Q: A tryptophan sits in a loop of the target, a Barstar family protein from Sphingomonadaceae, beside a helix bearing acidic side chains. The binder is an antibody Fv, numbered sequentially along each chain.

Target, possibly one domain of the protein: MRTIELDASNWRSFPDFYEALLAGLGAPDWHGRNLDALIDSMVYGGINTIERPFRIQVIGVATAGKDAVDELRNAIVALVEEGAECVISGDCASIEIGPAGKAD

Starting design: VH: QVQLVQSGAEVKKPGSSVKVSCKASGGTSRRLAISWVRQAPGQGLEWMGGIIIRSGTTNYAQKFQGRVTITADESTSTAYMELSSLRSEDTAVYYCARVLRLAYGNLDIWGQGTMVTVSS VL: DIQMTQSPSTLSASVGDRVTITCRASRDIGKGLAWYQQKPGKAPKLLIYLASNLQSGVPSRFSGSGSGTEFTLTISSLQPDDFATYYCQQGLSDSPLTFGGGTKVEIK

Here is the predicted structure of the unmutated complex.
């Protein structure tokens, strides 16, 4: 399983979260910076260079700006609703998107 | 395997209303979103509006604003489209379709269609 | 609203021909374009999503390309089963869904 590590220690606001996450996923320039677009690319695939299964490991969360951490938490809630396995604890967060089911 | 099953054909008089149902079954996701698309005989596809079933959030095409009402019952995974003040030009097949990718609006599963005929 | 202009409106082709259908968006939609096939009396069927991704179960003779405002659907070798009308569609979340006017493919 591919693991992508993101360092959140210098994130100040929610655009920093998207910049880092989308760069790590190899997202195209036209990728939206909202939760609907994240679900479309991370869960349903066919958009980013990184395809499921993968893990996102975020470190340095405790020192990140509140706005950026709030969006990370929003993404975790949305992804868990789509079947992701997610943990946020102390200075770290983890998002795991398992193998794809049957193709839609 | 998700399926969308629509209610049966309707014959209506001008000035009346029609309400078409669309039931989703077969492993539906929690983010189920339904669009309504109609097609008059010999014509193209025309989007009417849509709904996210869980939240009840709706969006309507400007052409139908004020005449169309889209609702849902989350407990039965059913969406409804009601078109009021019917005219002969509203004679069409009405489809419901699932929107899989909310950011991009891909209609990946379609209902069988419901013929609505408006005649005097 | 984003207007989708599709051409040609009708085309006639023989079995085995390469068929190309074009779609133009009134503004930049990135890769947010889908193609549908509709046979008489049937609901539309999704063929291509995100401009170039083939939907599961769709024959590989179908392909899509383009980004921004100009897009094409190509059938590499037309088959009798491909007699149908084809529609392009965009559905960006910040705008109403809109369809192209359709292209009827007639088999000679």
């Amino acid at each position: 399983m591919r693991t992508i590590e993101l360092d959140a220690s210098n994130w100040r606001s929610f655009p920093d979260f998207y910049e880092a996450l989308l760069a790590g996923l190899g997202a195209p320039d036209w990728h939206g910076r909202n939760l609907d677009a994240l679900i479309d690319s991370m869960v349903y695939g066919g958009i980013n260079t990184i395809e499921r299964p993968f893990r996102i490991q975020v470190i340095g969360v405790a020192t990140a700006g509140k706005d950026a951490v709030d969006e990370l938490r929003n993404a975790i809630v949305a992804l868990v609703e789509e079947g992701a396995e997610c943990v946020i604890s102390g200075d770290c967060a983890s998002i795991e998107i398992g193998p794809a089911g049957k193709a839609d | 395997q998700v399926q969308l099953v629509q209610s049966g054909a309707e014959v209506k008089k001008p000035g009346s209303s029609v309400k078409v149902s669309c039931k989703a079954s077969g492993g539906t996701s929690r983010r189920l979103a339904i669009s309504w698309v109609r097609q008059a005989p010999g014509q193209g596809l025309e989007w009417m509006g849509g709904i996210i079933i869980r939240s009840g959030t709706t969006n309507y095409a400007q052409k139908f604003q004020g005449r169309v009402t889209i609702t849902a019952d989350e407990s039965t995974s059913t969406a409804y489209m009601e078109l009021s003040s019917l005219r002969s030009e509203d004679t069409a097949v009405y489809y419901c379709a699932r929107v899989l990718r909310l950011a991009y609006g891909n209609l990946d599963i379609w209902g069988q269609g419901t013929m609505v005929t408006v005649s005097s | 609203d984003i207007q989708m202009t599709q051409s040609p409106s009708t085309l006639s082709a023989s079995v085995g021909d390469r068929v190309t259908i074009t779609c133009r968006a009134s503004r930049d939609i990135g890769k947010g374009l889908a193609w549908y096939q509709q046979k008489p009396g049937k609901a539309p069927k999704l063929l291509i999503y995100l401009a170039s991704n083939l939907q599961s179960g769709v024959p590989s003779r179908f392909s899509g390309s383009g980004s921004g405002t100009e897009f094409t659907l190509t059938i590499s070798s037309l088959q009798p089963d491909d007699f149908a009308t084809y529609y392009c569609q965009q559905g960006l979340s910040d705008s109403p869904l809109t369809f192209g006017g359709g292209t009827k493919v007639e088999i000679k």

What kind of evidence is there?

A: Every structure and binding effect here is a computational prediction, with no experimental measurement behind it. Each variant is compared with the working design, the best one so far.

Q: Heavy-chain Y104, in CDR-H3, lies against target W30, D40 and I47. What does Y104→N do?

A: The predicted effect is negative, and the starting design stays. The variant has no reliable pose, so its contacts are unknown. Asparagine probably cannot cover the nonpolar surfaces of target W30 and I47 as an aromatic ring can.

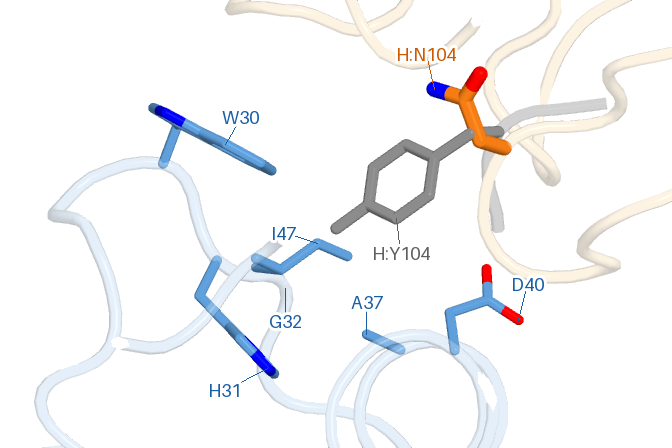
Heavy-chain Y104→N near target W30, D40 and I47, with the old side chain gray, the new one orange and target residues blue. Here and below, any dashes link polar atoms that lie close in one sampled model; the discussion ignores those that don't recur across predictions.

Q: Heavy-chain R31, in CDR-H1, forms salt bridges with target D36 and E82 and packs against I39 and E82. How does R31→W fare?

A: It is predicted to bind worse and is dropped. No dependable pose emerges, but tryptophan offers those carboxylates no positive charge, which is a plausible cause.

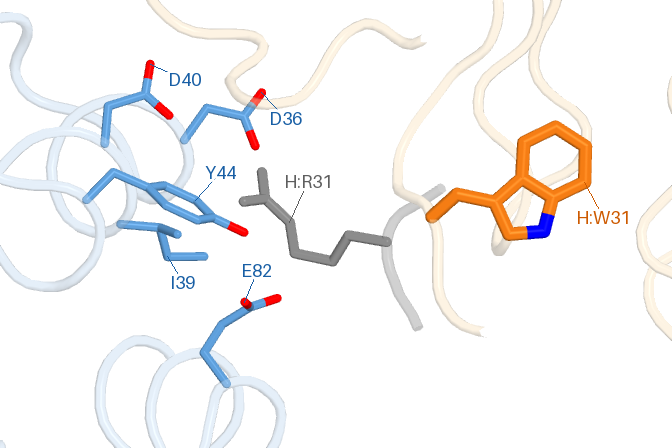
Heavy-chain R31→W near target D36, I39 and E82.

Q: What about heavy-chain S55→Y, L102→P and A103→N together with light-chain S93→R? Neither serine has a lasting contact. Heavy-chain L102 touches target D36, heavy-chain A103 touches D36 and A37, and both backbones hydrogen-bond to D40.

A: The predicted effect is positive, and all four enter the working design. Heavy-chain N103 nestles among target W30, H31, A37 and I47. It keeps the backbone bond to D40 and adds hydrogen bonds to that side chain and to the backbones of G32 and A37. Heavy-chain P102 rests on target D36 and D40, heavy-chain Y55 grazes A78 and E81, and light-chain R93 meets G32. The new hydrogen bonds may help, but this variant cannot assign credit to any one mutation.

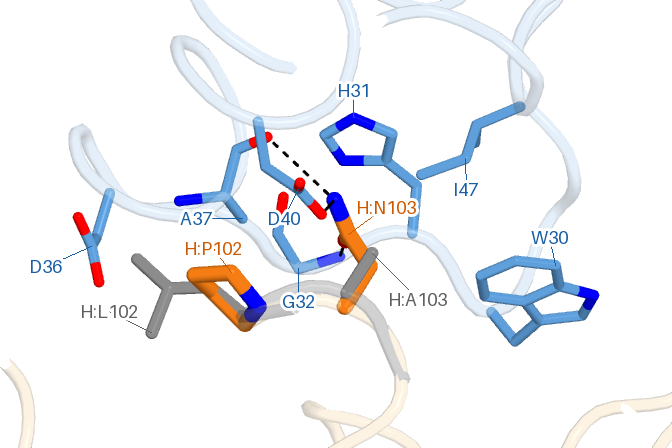
Heavy-chain A103→N and L102→P near target G32, D36, A37 and D40.

Q: Light-chain L92, in CDR-L3, rests on target W30. What happens with L92→Y?

A: This variant is predicted to bind much better and becomes the working design. Tyrosine keeps the W30 contact while packing against and hydrogen-bonding to target D29. Neighboring light-chain R93 gains a salt bridge to D29 and a backbone hydrogen bond with W30, although heavy-chain R54 loses its salt bridge to target E81. A ring with a polar tip seems to suit a loop that pairs an aromatic residue with an acid.

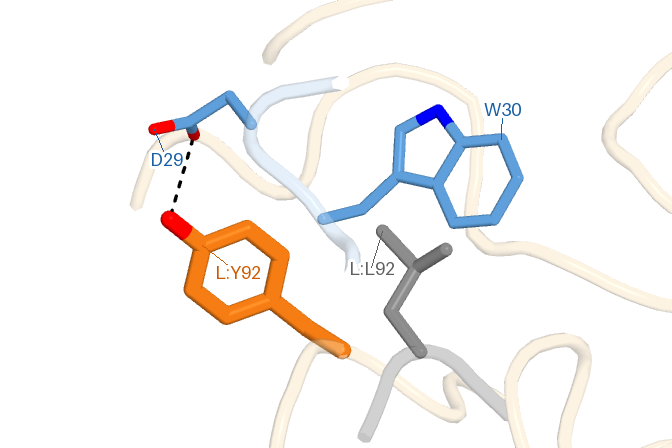
Light-chain L92→Y beside target D29 and W30.

Q: Light-chain L50, in CDR-L2, now also touches target W30. And L50→I?

A: The predicted effect is neutral, so leucine stays. Isoleucine makes the same contact, and heavy-chain R54 regains its bridge to target E81 without evident benefit. Either hydrophobic shape appears to serve.

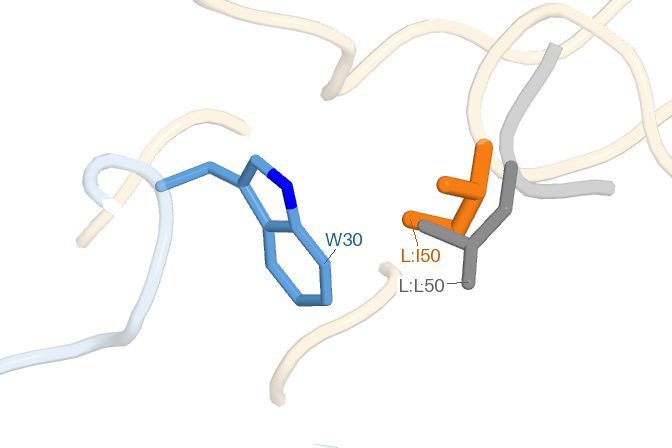
Light-chain L50→I beside target W30.

Q: Heavy-chain N103 now hydrogen-bonds to target H31 and D40 and to the backbones of G32 and A37. What does N103→M do?

A: The predicted effect is strongly negative, and asparagine stays. No trustworthy pose is found. Methionine is longer and lacks the amide, so it probably fits poorly among these closely spaced polar groups.

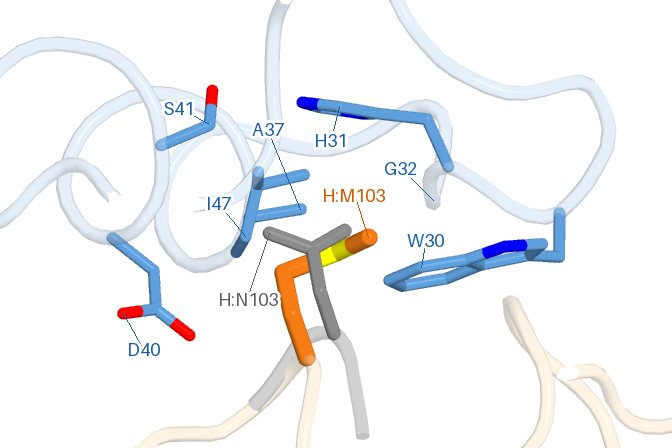
Heavy-chain N103→M near target H31, G32, A37 and D40.

Q: Consider heavy-chain P102→G with light-chain G30→P, L50→V and R93→Q. The proline sits on target D36 and D40, the glycine brushes W30 and the leucine packs against it. The arginine pairs with target D29 and lies along W30 and R33. What follows?

A: The combination is predicted to bind much worse and is discarded. The pose shifts, and light-chain Q93 only skims target F14 and R33. Light-chain V50 still meets target W30, light-chain P30 has no stable contact, and heavy-chain G102 makes backbone hydrogen bonds with target G32 and D40. Losing the D29 salt bridge may matter, but the four mutations cannot be separated.

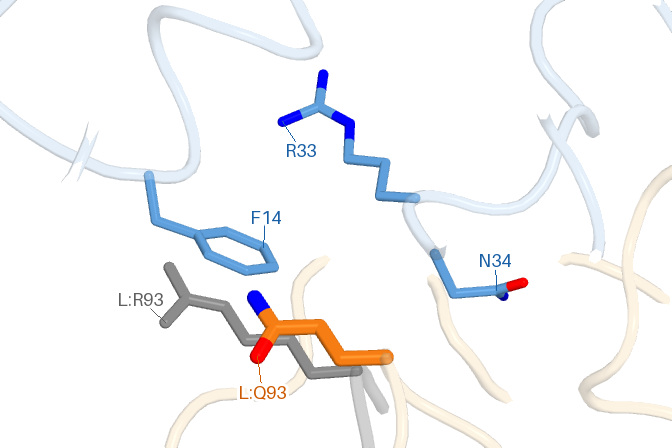
Light-chain R93→Q near target F14, R33 and N34.

Q: How about heavy-chain R31→K, Y55→E and N103→D with light-chain R93→Y? In that order, the old residues engage target D36 and E82, hydrogen-bond to E81, bond around D40, and pair with D29.

A: The predicted effect is negative by a wide margin, and none is kept. There is no reliable pose to inspect. The variant would put acids near target E81 and D40 and remove a positive charge near D29, so unfavorable electrostatics is a reasonable guess for the group.

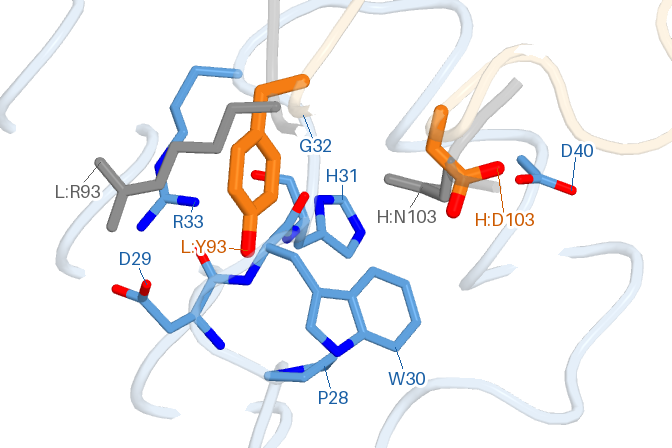
Heavy-chain N103→D and light-chain R93→Y near target D29, W30 and D40.

Q: What if heavy-chain N103, with its bonds to target H31, G32, A37 and D40, takes the single mutation N103→Y?

A: Predicted binding is much worse, so the working design stands. Tyrosine lies across target G32, N34, D36, A37 and D40, keeping only the backbone hydrogen bond to D40. The pose moves, and light-chain L50 loses target W30. As with methionine, a larger side chain seems unable to take the amide's place.

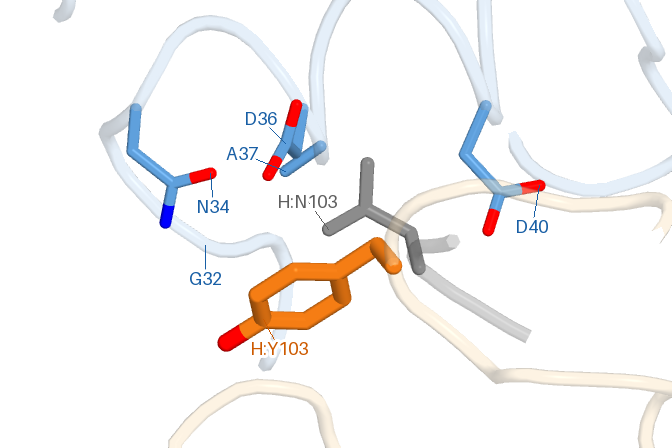
Heavy-chain N103→Y near target G32, N34, D36 and D40.

Q: Suppose heavy-chain N103→Y comes with heavy-chain Y55→S and T58→A and light-chain R93→G. The asparagine bonds around target D40, the old tyrosine bonds to E81, the threonine has no regular partner, and the arginine pairs with D29. What then?

A: This is predicted to bind much worse and is set aside. In a shifted pose, heavy-chain Y103 lies on target G32, N34, D36 and A37, while the other new residues make no lasting contact. Heavy-chain R30 and R31 lose salt bridges to target E82 and D36, respectively. N103→Y alone already carries a large predicted cost, so the others' share is unclear.

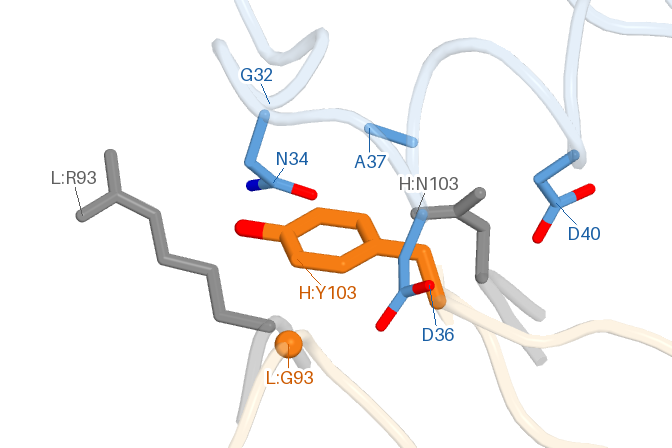
Heavy-chain N103→Y and light-chain R93→G, with target G32, N34, D36 and A37.

Q: Light-chain R93 bridges to target D29 and packs along W30 and R33, close to the like charge of R33. What does R93→G do by itself?

A: The predicted effect is large and negative, and arginine stays. Glycine retains only the backbone hydrogen bond with target W30, and light-chain Y92 loses its bond to D29. Arginine's charge pairing and packing apparently outweigh any repulsion from target R33.

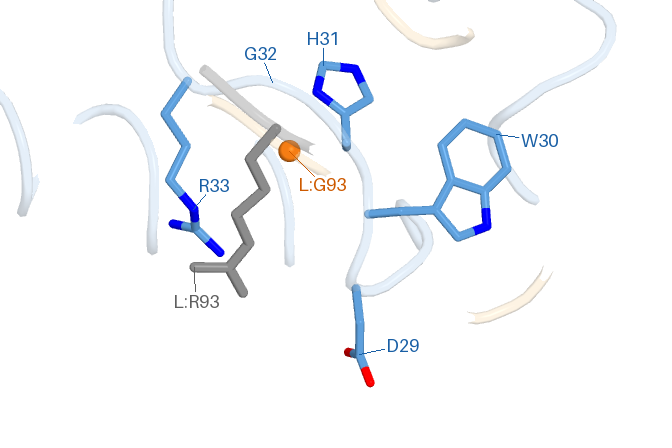
Light-chain R93→G near target D29, W30 and R33.

Q: Heavy-chain P102 rests on target D36 and D40. How does P102→V compare?

A: It is predicted to bind about as well, and proline is retained. Valine covers the same residues, and its backbone NH, which proline lacks, hydrogen-bonds to D40. Heavy-chain N103 loses touch with target W30. Proline's ring therefore seems dispensable.

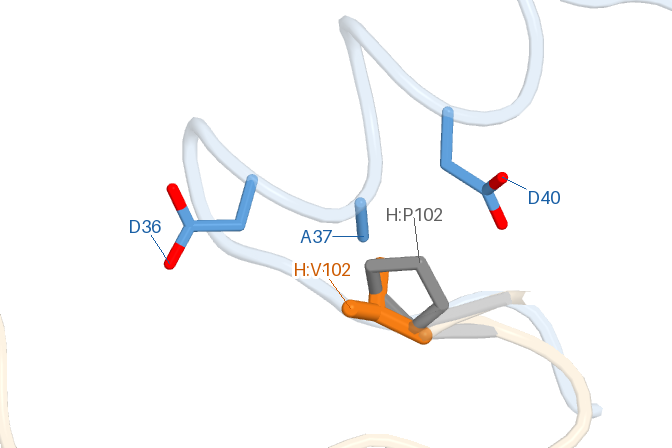
Heavy-chain P102→V beside target D36 and D40.

Q: Heavy-chain R31 still pairs with target D36 and E82 and touches I39. What about R31→I?

A: The variant is predicted to bind worse and is not adopted. Isoleucine merely packs against target E82. Both it and tryptophan are uncharged, which suggests that hydrophobic bulk cannot replace the salt bridges.

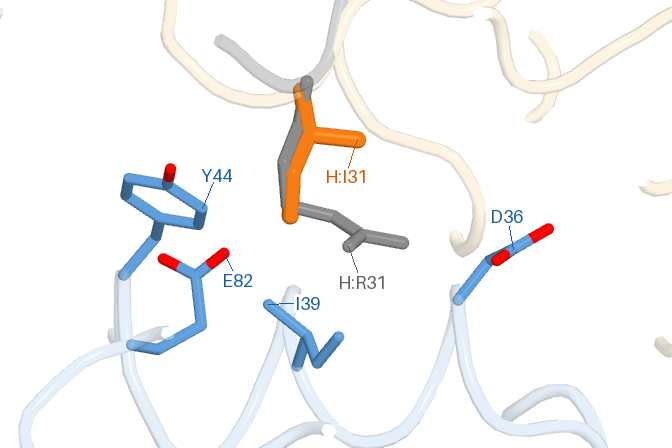
Heavy-chain R31→I near target D36, I39 and E82.

Q: Light-chain R93 lies along target D29, W30 and R33. What happens with R93→V?

A: The predicted effect is sharply negative, leaving the working design unchanged. Valine only brushes the target loop from W30 to N34. Light-chain Y92 again loses its bond to target D29, and light-chain D94 leaves target G32. Like glycine, valine lacks the reach and charge that probably hold this loop.

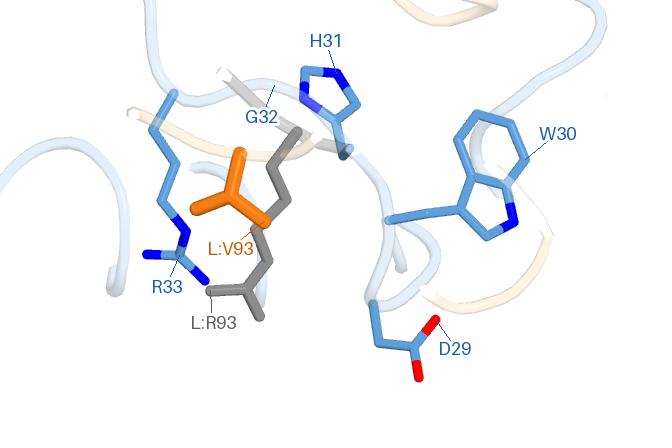
Light-chain R93→V near target D29, W30 and R33.

Q: Light-chain G32, in CDR-L1, has no consistent target contact. What does G32→P do?

A: It is predicted to bind better and joins the working design. Proline packs against target W30, as does neighboring light-chain K31, while heavy-chain N103 loses its W30 contact and light-chain Y92 stops packing on D29. The ring likely adds nonpolar surface against the tryptophan and may stiffen the binder's loop.

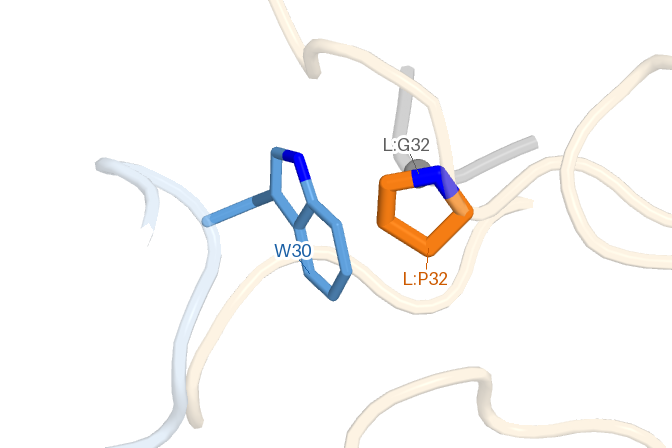
Light-chain G32→P beside target W30.

Q: Which design is best overall?

A: The one carrying heavy-chain S55→Y, L102→P and A103→N with light-chain G32→P, L92→Y and S93→R. It is predicted to bind much better than the start, and its interface is modelled with confidence.

Final design: VH: QVQLVQSGAEVKKPGSSVKVSCKASGGTSRRLAISWVRQAPGQGLEWMGGIIIRYGTTNYAQKFQGRVTITADESTSTAYMELSSLRSEDTAVYYCARVLRPNYGNLDIWGQGTMVTVSS VL: DIQMTQSPSTLSASVGDRVTITCRASRDIGKPLAWYQQKPGKAPKLLIYLASNLQSGVPSRFSGSGSGTEFTLTISSLQPDDFATYYCQQGYRDSPLTFGGGTKVEIK

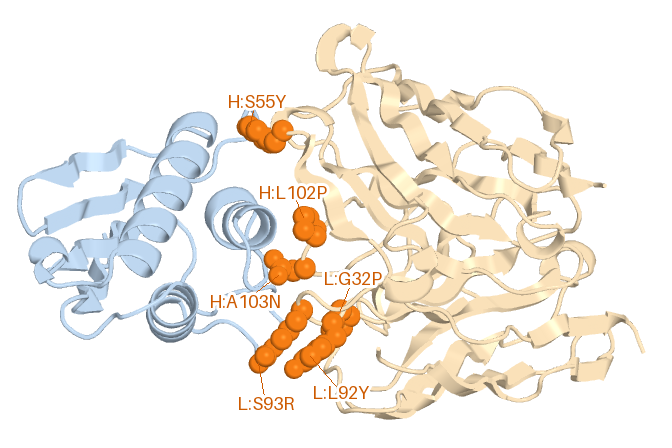
The final complex, with the target pale blue, the binder pale orange and side chains that differ from the start as orange spheres.

Q: What does this target want from a binder?

A: The predictions favor surrounding target W30 with rings and nonpolar surface, here heavy-chain Y104 and light-chain P32, L50 and Y92. Beside it, target D29 is well served by the hydroxyl of light-chain Y92 and the long, positive side chain of light-chain R93.

Between that loop and the helix, they favor a compact amide at heavy-chain 103, bonding to target H31, D40 and nearby backbone. Arginine at heavy-chain 31 suits target D36, while heavy-chain R30 and R101 pair with target E82 and D40, though neither is tested by mutation. There is some freedom at heavy-chain 102, for proline or valine, and at light-chain 50, for leucine or isoleucine.

The predictions argue against larger side chains at heavy-chain 103, a small polar replacement for heavy-chain Y104, and uncharged replacements for heavy-chain R31 or light-chain R93.